Our starting design is a 70-residue minibinder, and its target is rebeccamycin O-methyltransferase, a bacterial enzyme, or possibly one domain of it. Everything I say about structures and binding here is calculated; none of it has been measured.

The target chain reads: MRDALRDEMIKKICVRDADNILDVGCGDGTFLHELTRWKDVEGYGIDESEDKILIAKQTWPELHFETGYSDFLSFDDNSFRVITVCDDFHTFKDPQKFVDEAFRVLVPGGRLYVGESALPEALRIVSNIPSYLTSGDDRRHSTYETLEYFKNAGLTKFRVYKKKRLLLISAKKPLE

The starting binder reads: METEEERIERAVSYLENEPLLEYIRENFSPDSIRVYPSESFPDDDSEPDPSDVEAALRAEEVVLSFDPPQ

Predicted starting complex, target first:
């Protein structure tokens, strides 16, 4: 098992035939491939690294990849039923802007899924320690911060799942 | 028989995050808090089968669901 978070997200996320799926921070496309390989779906991935996108396109020609940034999703409104961020949310420079964009490009009733490796010290839910004081690989957002980003964007039907050091938070775009 | 509140408390203990439940109760709709057996469970207002919820609780693999304030 090469990545426990990836495997857990693949098990927990409901992907249906005919879905359009966006993975933000897709890297070389491995997670998106594993998420979509058994379904008749359209998978899209974006990552800021041109090198990783080149690899992803070569490795998974059936998927759609482009270089891009989390704070401007170059897609039309109401395009995706599922948007995923696998272990990459903590690297986004403007998390609120990302969630606002995710809301825009989600279809009504679609869901945003954010998975993180939630180390005990990285769960700053009960701490007033600013994330910049734990910078580097420990700049992960607390569950509280992520829920506030989702709420501010207008998402609803929040779900939280935690298993050991894995945290999965999701929310839905309202039907209306 | 376990009440819904007792079920929520048990689920939160598996999340190892008791302050999260307090935060949700204070900042979200506490009457909307539910325990689901899976993150992928449909959220079209379907209620899960109680036996599936109990099985998930025994496996310590449950999902806490809640809504933003009105």
């Amino acid at each position: 098992m090469r990545d426990a978070l990836r495997d857990e997200m693949i098990k927990k996320i409901c992907v249906r035939d005919a879905d359009n799926i966006l993975d933000v921070g897709c890297g070389d496309g491995t997670f998106l491939h594993e998420l979509t390989r058994w379904k008749d779906v359209e998978g899209y991935g974006i990552d800021e690294s041109e090198d990783k996108i080149l690899i992803a396109k070569q490795t998974w020609p059936e998927l759609h990849f482009e270089t891009g940034y989390s704070d401007f999703l170059s897609f039309d409104d109401n395009s995706f039923r599922v948007i995923t961020v696998c272990d990459d949310f903590h690297t986004f420079k403007d998390p609120q802007k990302f969630v606002d964009e995710a809301f825009r490009v989600l279809v009504p009733g679609g869901r945003l899924y954010v998975g993180e490796s939630a180390l005990p010290e990285a769960l700053r839910i009960v701490s007033n320690i600013p994330s910049y004081l734990t910078s580097g690989d420990d700049r992960r957002h607390s569950t509280y911060e992520t829920l506030e980003y989702f709420k501010n964007a207008g998402l609803t039907k929040f779900r939280v799942y935690k298993k050991k050091r894995l945290l999965l938070i999701s929310a839905k775009k309202p039907l209306e | 028989m376990e009440t819904e509140e007792e079920r929520i408390e048990r689920a939160v203990s598996y999340l190892e995050n008791e302050p999260l439940l307090e935060y949700i109760r204070e900042n979200f709709s506490p009457d909307s808090i539910r325990v689901y057996p899976s993150e992928s469970f449909p959220d079209d207002d379907s209620e899960p089968d109680p036996s599936d919820v109990e099985a998930a609780l025994r496996a310590e693999e449950v999902v806490l669901s809640f809504d933003p304030p009105q």

Here is how the binder sits. Its second strand runs along a strand of the target, with binder Leu64 and Phe66 making backbone hydrogen bonds to target Val160 and Phe158. Binder Phe66 also packs its ring on target Leu147, Phe158 and Val160. On the binder's second helix, Leu20 and Tyr23 rest against target Tyr144. Around these greasy patches the target is rich in lysine and arginine, and the binder answers with acids: Glu16 pairs with target Lys162, Asp45 with Lys157, and Glu61 with Lys12 and Lys163. Binder Phe41 and Pro42 sit in a loop, each with a backbone hydrogen bond to target Arg159.

The first mutant carries three substitutions, F41D, P42N and P69V. In the working design, Phe41 and Pro42 make those backbone bonds to target Arg159, and Pro69 packs on target Lys151. Basically, F41D with P42N and P69V pushes predicted binding nowhere. Asp41 forms a salt bridge with target Arg16, and Asn42 picks up hydrogen bonds around target Lys12, Tyr113 and Arg159, while Val69 loses its steady contact. Perhaps the new polar contacts and the lost packing offset each other, but the three changes can't be separated. The working design stays as it is.

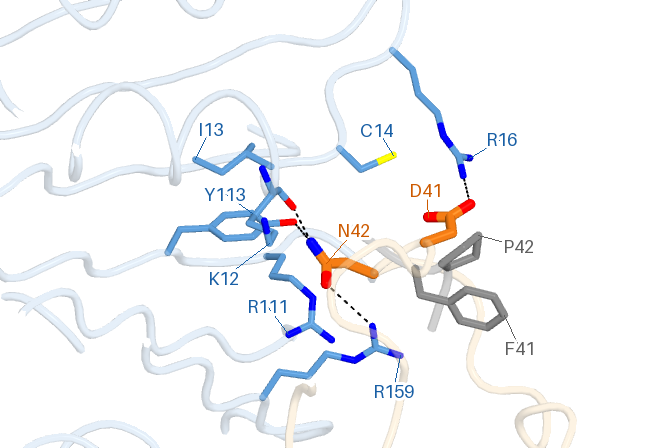
F41D and P42N in close-up, with the old side chains gray, the new ones orange, and target residues including Arg16, Tyr113 and Arg159 blue. In every panel, a dashed line is a polar contact in that particular model; the description keeps to bonds found in a majority of the models.

Next come N17D and S65E together. Asn17, in the loop between the helices, only grazes target Ile125. Ser65, on the second strand, uses its side chain to hydrogen-bond the backbone of target Phe158. Predicted affinity for the N17D and S65E variant goes up. Asp17 now forms a salt bridge with target Lys162, and Glu65 forms salt bridges with target Arg111 and Arg159. The likely reason is charge: two new acids face a basic surface, though we can't say which matters more. Both substitutions join the working design.

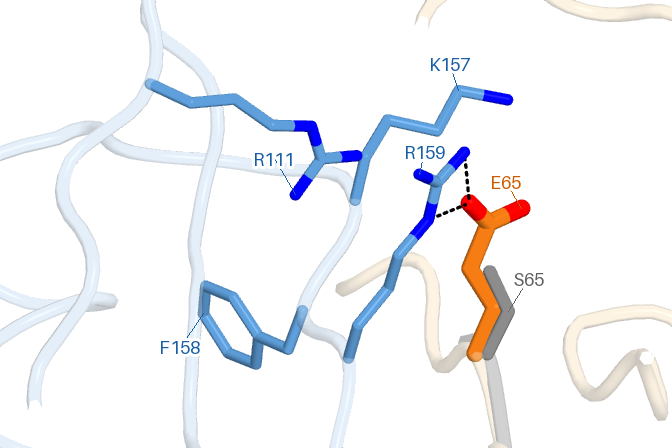
S65E in close-up, with target Arg111, Lys157, Phe158 and Arg159.

Now a mutant with Y23K and F66M. Tyr23 packs on target Tyr144, Leu147 and Glu148 and hydrogen-bonds Glu148. Phe66 packs on target Phe158 and Val160 and pairs with Phe158 through its backbone. For the Y23K and F66M variant, predicted affinity for the target falls relative to the working design. Lys23 keeps only the packing on target Tyr144. Met66 keeps the backbone pairing and Val160, but no longer packs on Phe158. My inference is that losing two aromatic side chains costs contact here, with the shares unknown. We go back to the working design.

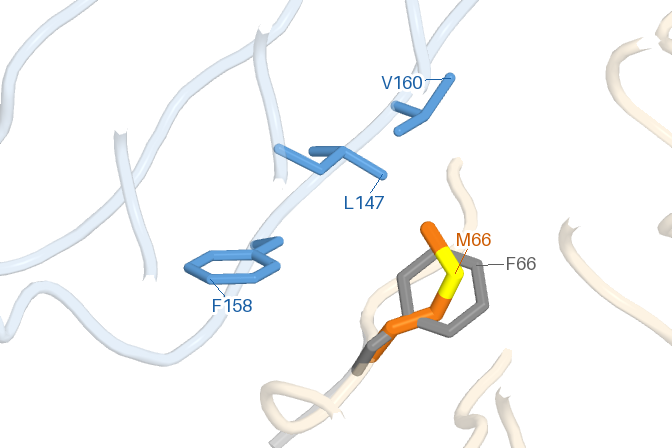
F66M in close-up, with target Leu147, Phe158 and Val160.

The next mutant combines D17R and P42D. Asp17 holds its salt bridge with target Lys162, and Pro42 touches target Arg159 by packing and by a backbone hydrogen bond. Bottom line on D17R with P42D: poorer predicted binding. Arg17 finds no steady partner, which makes sense if a positive side chain is repelled by target Lys162. Asp42 does make new contacts with target Cys14 and Tyr113, but neighboring Asp43 loses its salt bridge with target Arg16. Neither substitution is tested alone, and neither is kept.

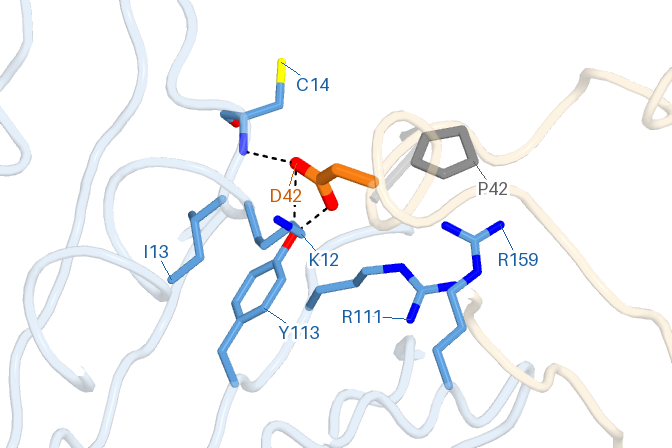
P42D in close-up, with target residues including Cys14, Arg111, Tyr113 and Arg159.

Then three at once: L20F, P42F and E61R. Leu20 packs on target Thr143 and Tyr144, Pro42 is on Arg159 as before, and Glu61 hydrogen-bonds target Tyr161 and forms a salt bridge with Lys163. Basically, L20F with P42F and E61R pushes predicted binding downward. Phe20 adds contact with target Leu147, and Phe42 spreads over target Lys12, Tyr113, Tyr161 and Leu168. Arg61, though, touches nothing steadily. Reversing the charge near target Lys12 and Lys163 is a plausible cause, but the mixture doesn't prove it. The working design is unchanged.

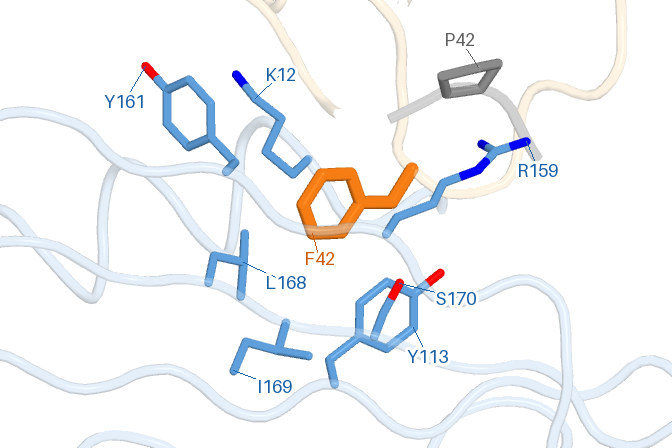
P42F in close-up, the old binder laid onto the new pose, with target residues including Lys12, Tyr113, Tyr161 and Leu168.

The following mutant has L15M, F41D and E61D. Leu15, on the first helix, lightly touches target Val160 and Lys162. Phe41 packs across target Lys12, Tyr113, Arg159, Tyr161 and Leu168, and Glu61 still holds Tyr161 and Lys163. Predicted affinity for the L15M, F41D and E61D variant goes up. Met15 packs on target Lys162, Asp41 forms a salt bridge with Arg16 and packs on Cys14, and Asp61 keeps Tyr161 but drops Lys163. The acid at 41 suits a basic neighbor, which may help, but the credit belongs to the set. All three go into the working design.

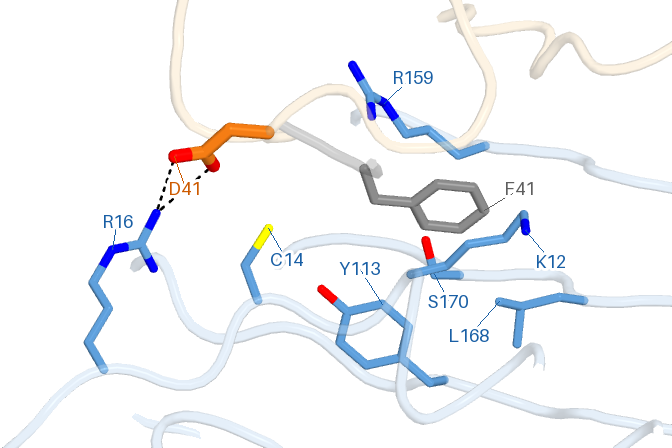
F41D in close-up, with target residues including Lys12, Cys14, Arg16 and Tyr113.

Next, F28I and V63Y. Phe28 packs on target Phe158 from its loop, and Val63, on the second strand, packs on target Arg159, Val160 and Tyr161. For the F28I and V63Y variant, predicted affinity for the target falls relative to the working design. Ile28 loses its steady contact altogether, while Tyr63 touches the same three residues that valine did. The lost aromatic contact at 28 is a reasonable suspect, no more than that, since the pair is never split. Neither is carried forward.

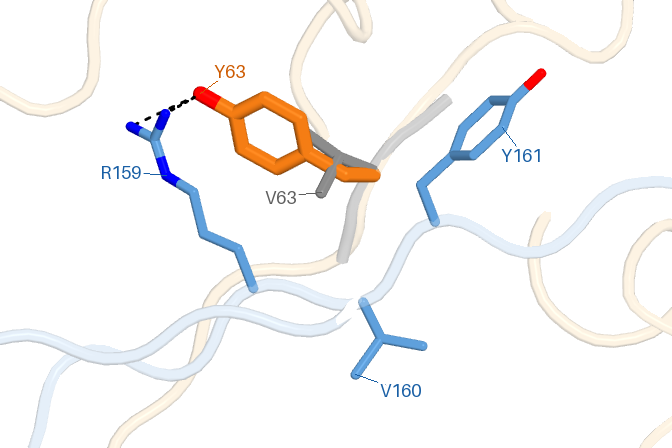
V63Y in close-up, with target Arg159, Val160 and Tyr161.

Now a single substitution, S38A. Ser38 sits in the loop ahead of Asp41 and packs on target Lys12 and Tyr161. Bottom line on S38A: predicted binding is unaffected. Ala38 still packs on Tyr161 but no longer on Lys12. The simplest reading is that the serine hydroxyl contributes little in this setting. Serine stays in the working design.

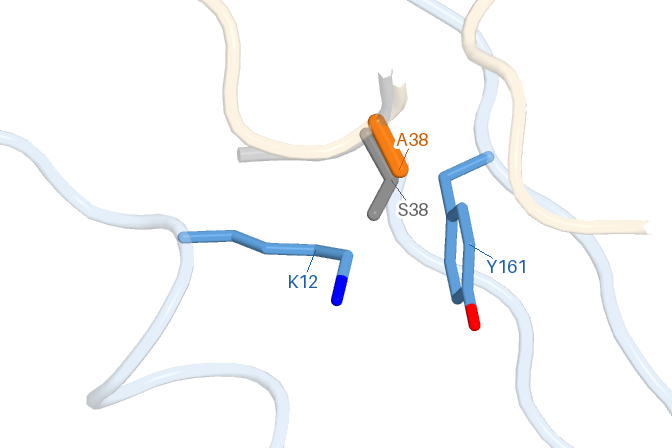
S38A in close-up, with target Lys12 and Tyr161.

The next mutant pairs Y14F with M15L, both on the first helix. Tyr14 only brushes target Lys162, and Met15 packs on it. Basically, Y14F with M15L pushes predicted binding nowhere. Phe14 brushes Lys162 just as tyrosine did, and Leu15 lightly touches target Val160 and Lys162. These are swaps of similar size and greasiness, which probably explains the small effect. The working design keeps Tyr14 and Met15.

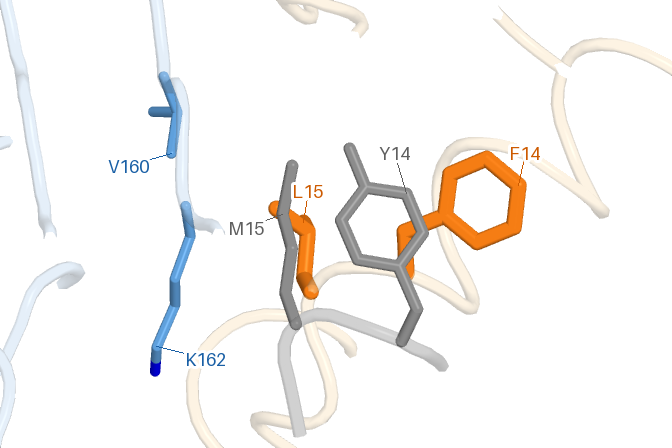
Y14F and M15L in close-up, with target Val160 and Lys162.

Here is another single substitution, P42M. In the present working design, Pro42 packs on target Cys14, Arg111 and Arg159. Predicted affinity for the P42M variant goes down. Met42 actually gains: backbone pairing with target Lys12, and packing on Lys12, Tyr113 and Leu168. Nearby, binder Ser40 loses its hydrogen bonds to target Arg159. The contact list doesn't settle why the trade is a poor one, but with only one change made, the drop does belong to P42M. Proline stays.

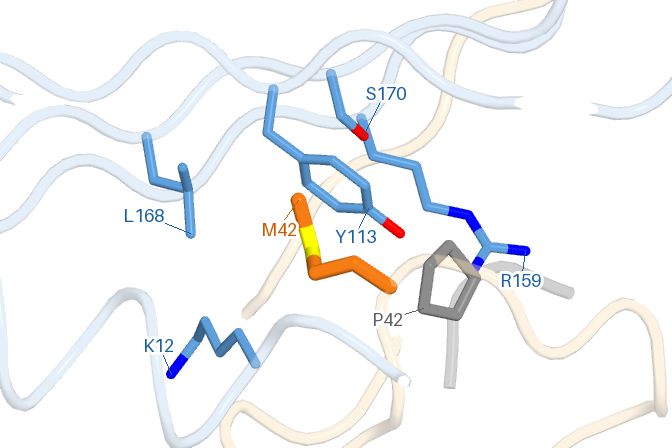
P42M in close-up, the old binder laid onto the new pose, with target residues including Lys12, Tyr113, Arg159 and Leu168.

Next, E60Q and L64E. Glu60 lightly touches target Lys163. Leu64, in the middle of the second strand, pairs with target Val160 through its backbone, and its side chain has no listed target contact. For the E60Q and L64E variant, predicted affinity for the target falls a long way relative to the working design. Gln60 loses its light touch, yet Glu64 keeps the backbone pairing. So the interface doesn't explain so large a drop; a charged side chain may disturb the binder itself where leucine sat. We leave both out.

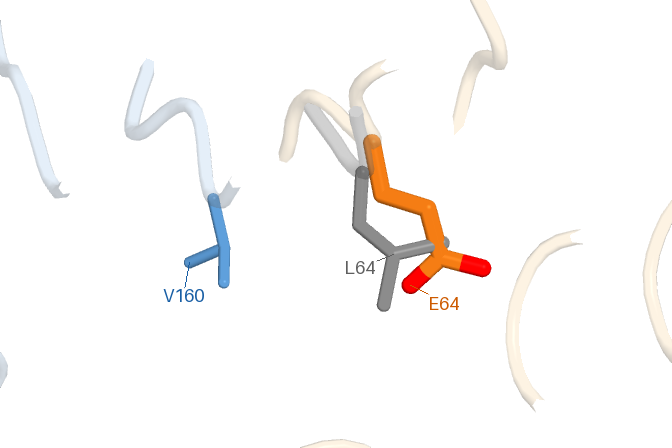
L64E in close-up, with target Val160.

Back to the first helix with S13R and Y14I. Ser13 has no steady target contact, and Tyr14 brushes target Lys162. Bottom line on S13R with Y14I: improved predicted binding. Arg13 still reaches nothing steadily, and Ile14 brushes Lys162 as before. Elsewhere, binder Asp61 gains a salt bridge with target Lys12 and gives up its hydrogen bond to Tyr161. The direct contacts of the two new side chains don't explain the gain. Both are carried forward.

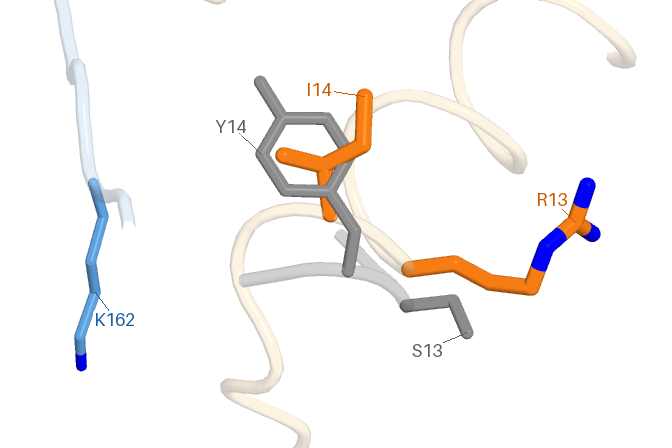
S13R and Y14I in close-up, with target Lys162.

The next mutant has E60N, L64S and P68Y. Glu60 makes a backbone hydrogen bond to target Lys163, Leu64 pairs with Val160, and Pro68 packs on target Lys151, Thr156 and Phe158. Basically, E60N with L64S and P68Y pushes predicted binding far downward. All of those contacts survive, and Tyr68 even adds a hydrogen bond to the backbone of target Leu155. Again the contacts don't account for the size of the loss; replacing greasy Leu64 with a small polar residue is one possible cause among three. The working design stands.

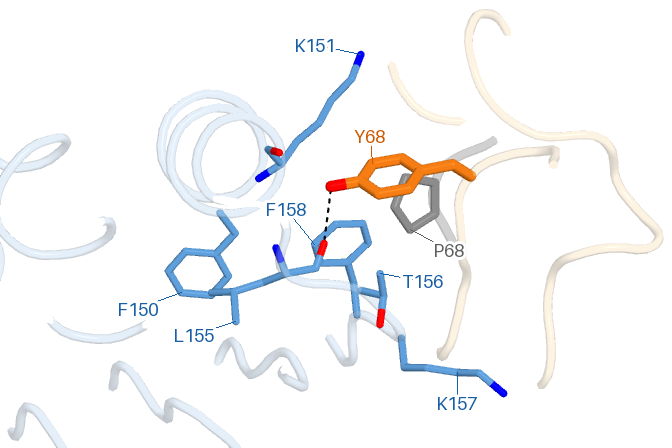
P68Y in close-up, with target residues including Lys151, Leu155, Thr156 and Phe158.

Now M15L with D61T. Met15 packs on target Val160 and Lys162, and Asp61 holds its salt bridge with target Lys12. Predicted affinity for the M15L and D61T variant goes down. Leu15 packs on the same two residues, whereas Thr61 merely grazes target Tyr161. Threonine has no charge to offer Lys12, so that loss is the likelier cause, though the two aren't separated. Met15 and Asp61 remain.

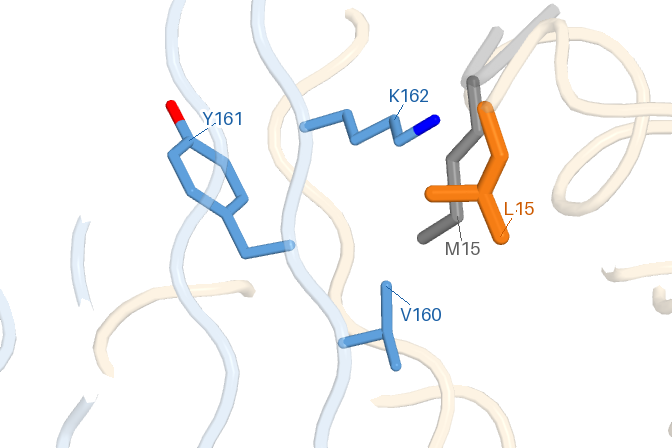
M15L in close-up, with target Val160, Tyr161 and Lys162.

Next, D41Y and L64H. Asp41 packs on target Cys14 and forms a salt bridge with Arg16; Leu64 makes its usual backbone pairing. For the D41Y and L64H variant, predicted affinity for the target falls a long way relative to the working design. Tyr41 packs on target Arg159 but can't replace the salt bridge, while His64 keeps the backbone pairing. Losing the acid and putting a polar ring at 64 may both hurt, and we can't divide the blame. Neither is kept.

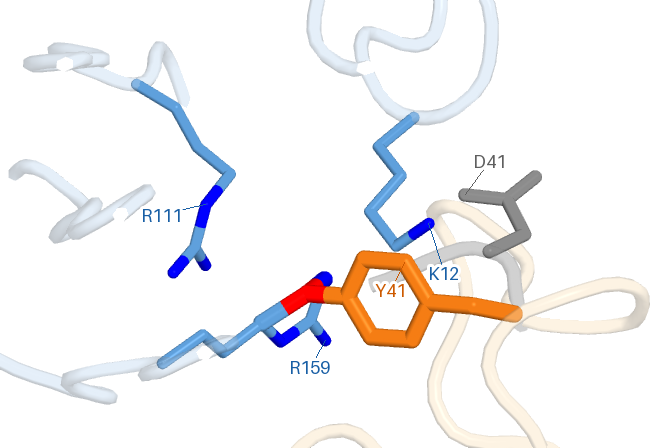
D41Y in close-up, the old binder laid onto the new pose, with target Lys12, Arg111 and Arg159.

And S38A again, alone, now with Arg13 and Ile14 in the background. Ser38 hydrogen-bonds target Lys12 and packs on Lys12 and Tyr161. Bottom line on S38A: improved predicted binding. Ala38 keeps both packing contacts and gives up the hydrogen bond. Small and nonpolar seems to be enough here, but the contacts don't say why the same substitution gains now and was neutral before. Alanine joins the working design.

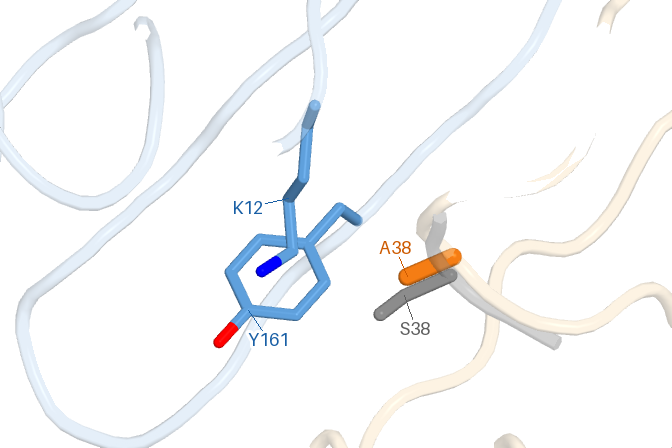
S38A in close-up, with target Lys12 and Tyr161.

That last mutant is the overall best, and its predicted binding is far better than the starting design's. It carries S13R, Y14I, L15M, N17D, S38A, F41D, E61D and S65E.

The final binder reads: METEEERIERAVRIMEDEPLLEYIRENFSPDSIRVYPAESDPDDDSEPDPSDVEAALRAEDVVLEFDPPQ

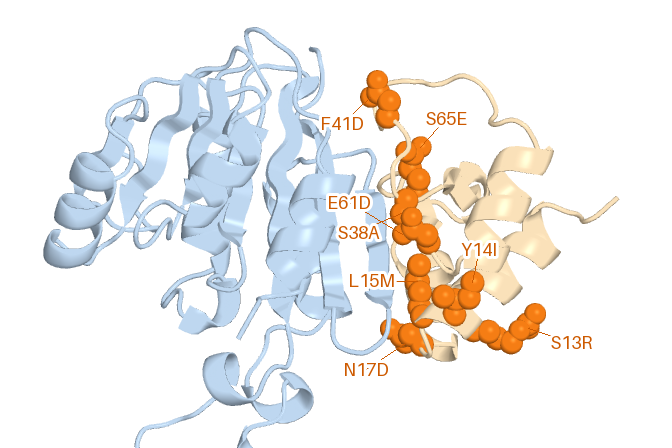
The whole final complex, target pale blue and binder pale orange, with the side chains that differ from the start shown as orange spheres.

So what does this target want from a binder? The predictions favor acids facing its basic surface. In the final model, binder Asp17 meets target Lys162, Asp41 meets Arg16, Asp43 meets Arg16, Arg81 and Lys172, Asp61 meets Lys12, and Glu65 meets Arg159. Arginine at 17 or 61, and threonine at 61, appear only in mutants predicted to be worse, always with company.

They also favor keeping the greasy and aromatic anchors: Tyr23 against target Tyr144 and Glu148, Phe28 and Phe66 against Leu147 and Phe158, and Val63 along the neighboring strand. Changes at these positions came in losing pairs, so the warning is sound for the pairs and softer for each residue.

Keep Leu64. Glutamate, serine and histidine there each accompany a large predicted loss, even with the backbone pairing intact, though never alone. Keep Pro42 too: methionine is worse by itself, aspartate and phenylalanine are worse in company, and asparagine is neutral in company. More contacts at that position don't mean better predicted binding.

At 15, leucine and methionine look close to interchangeable. At 38, a small residue suffices, and alanine is neutral or better depending on the background. That is worth remembering: a substitution that does nothing in one design can be worth trying again in the next.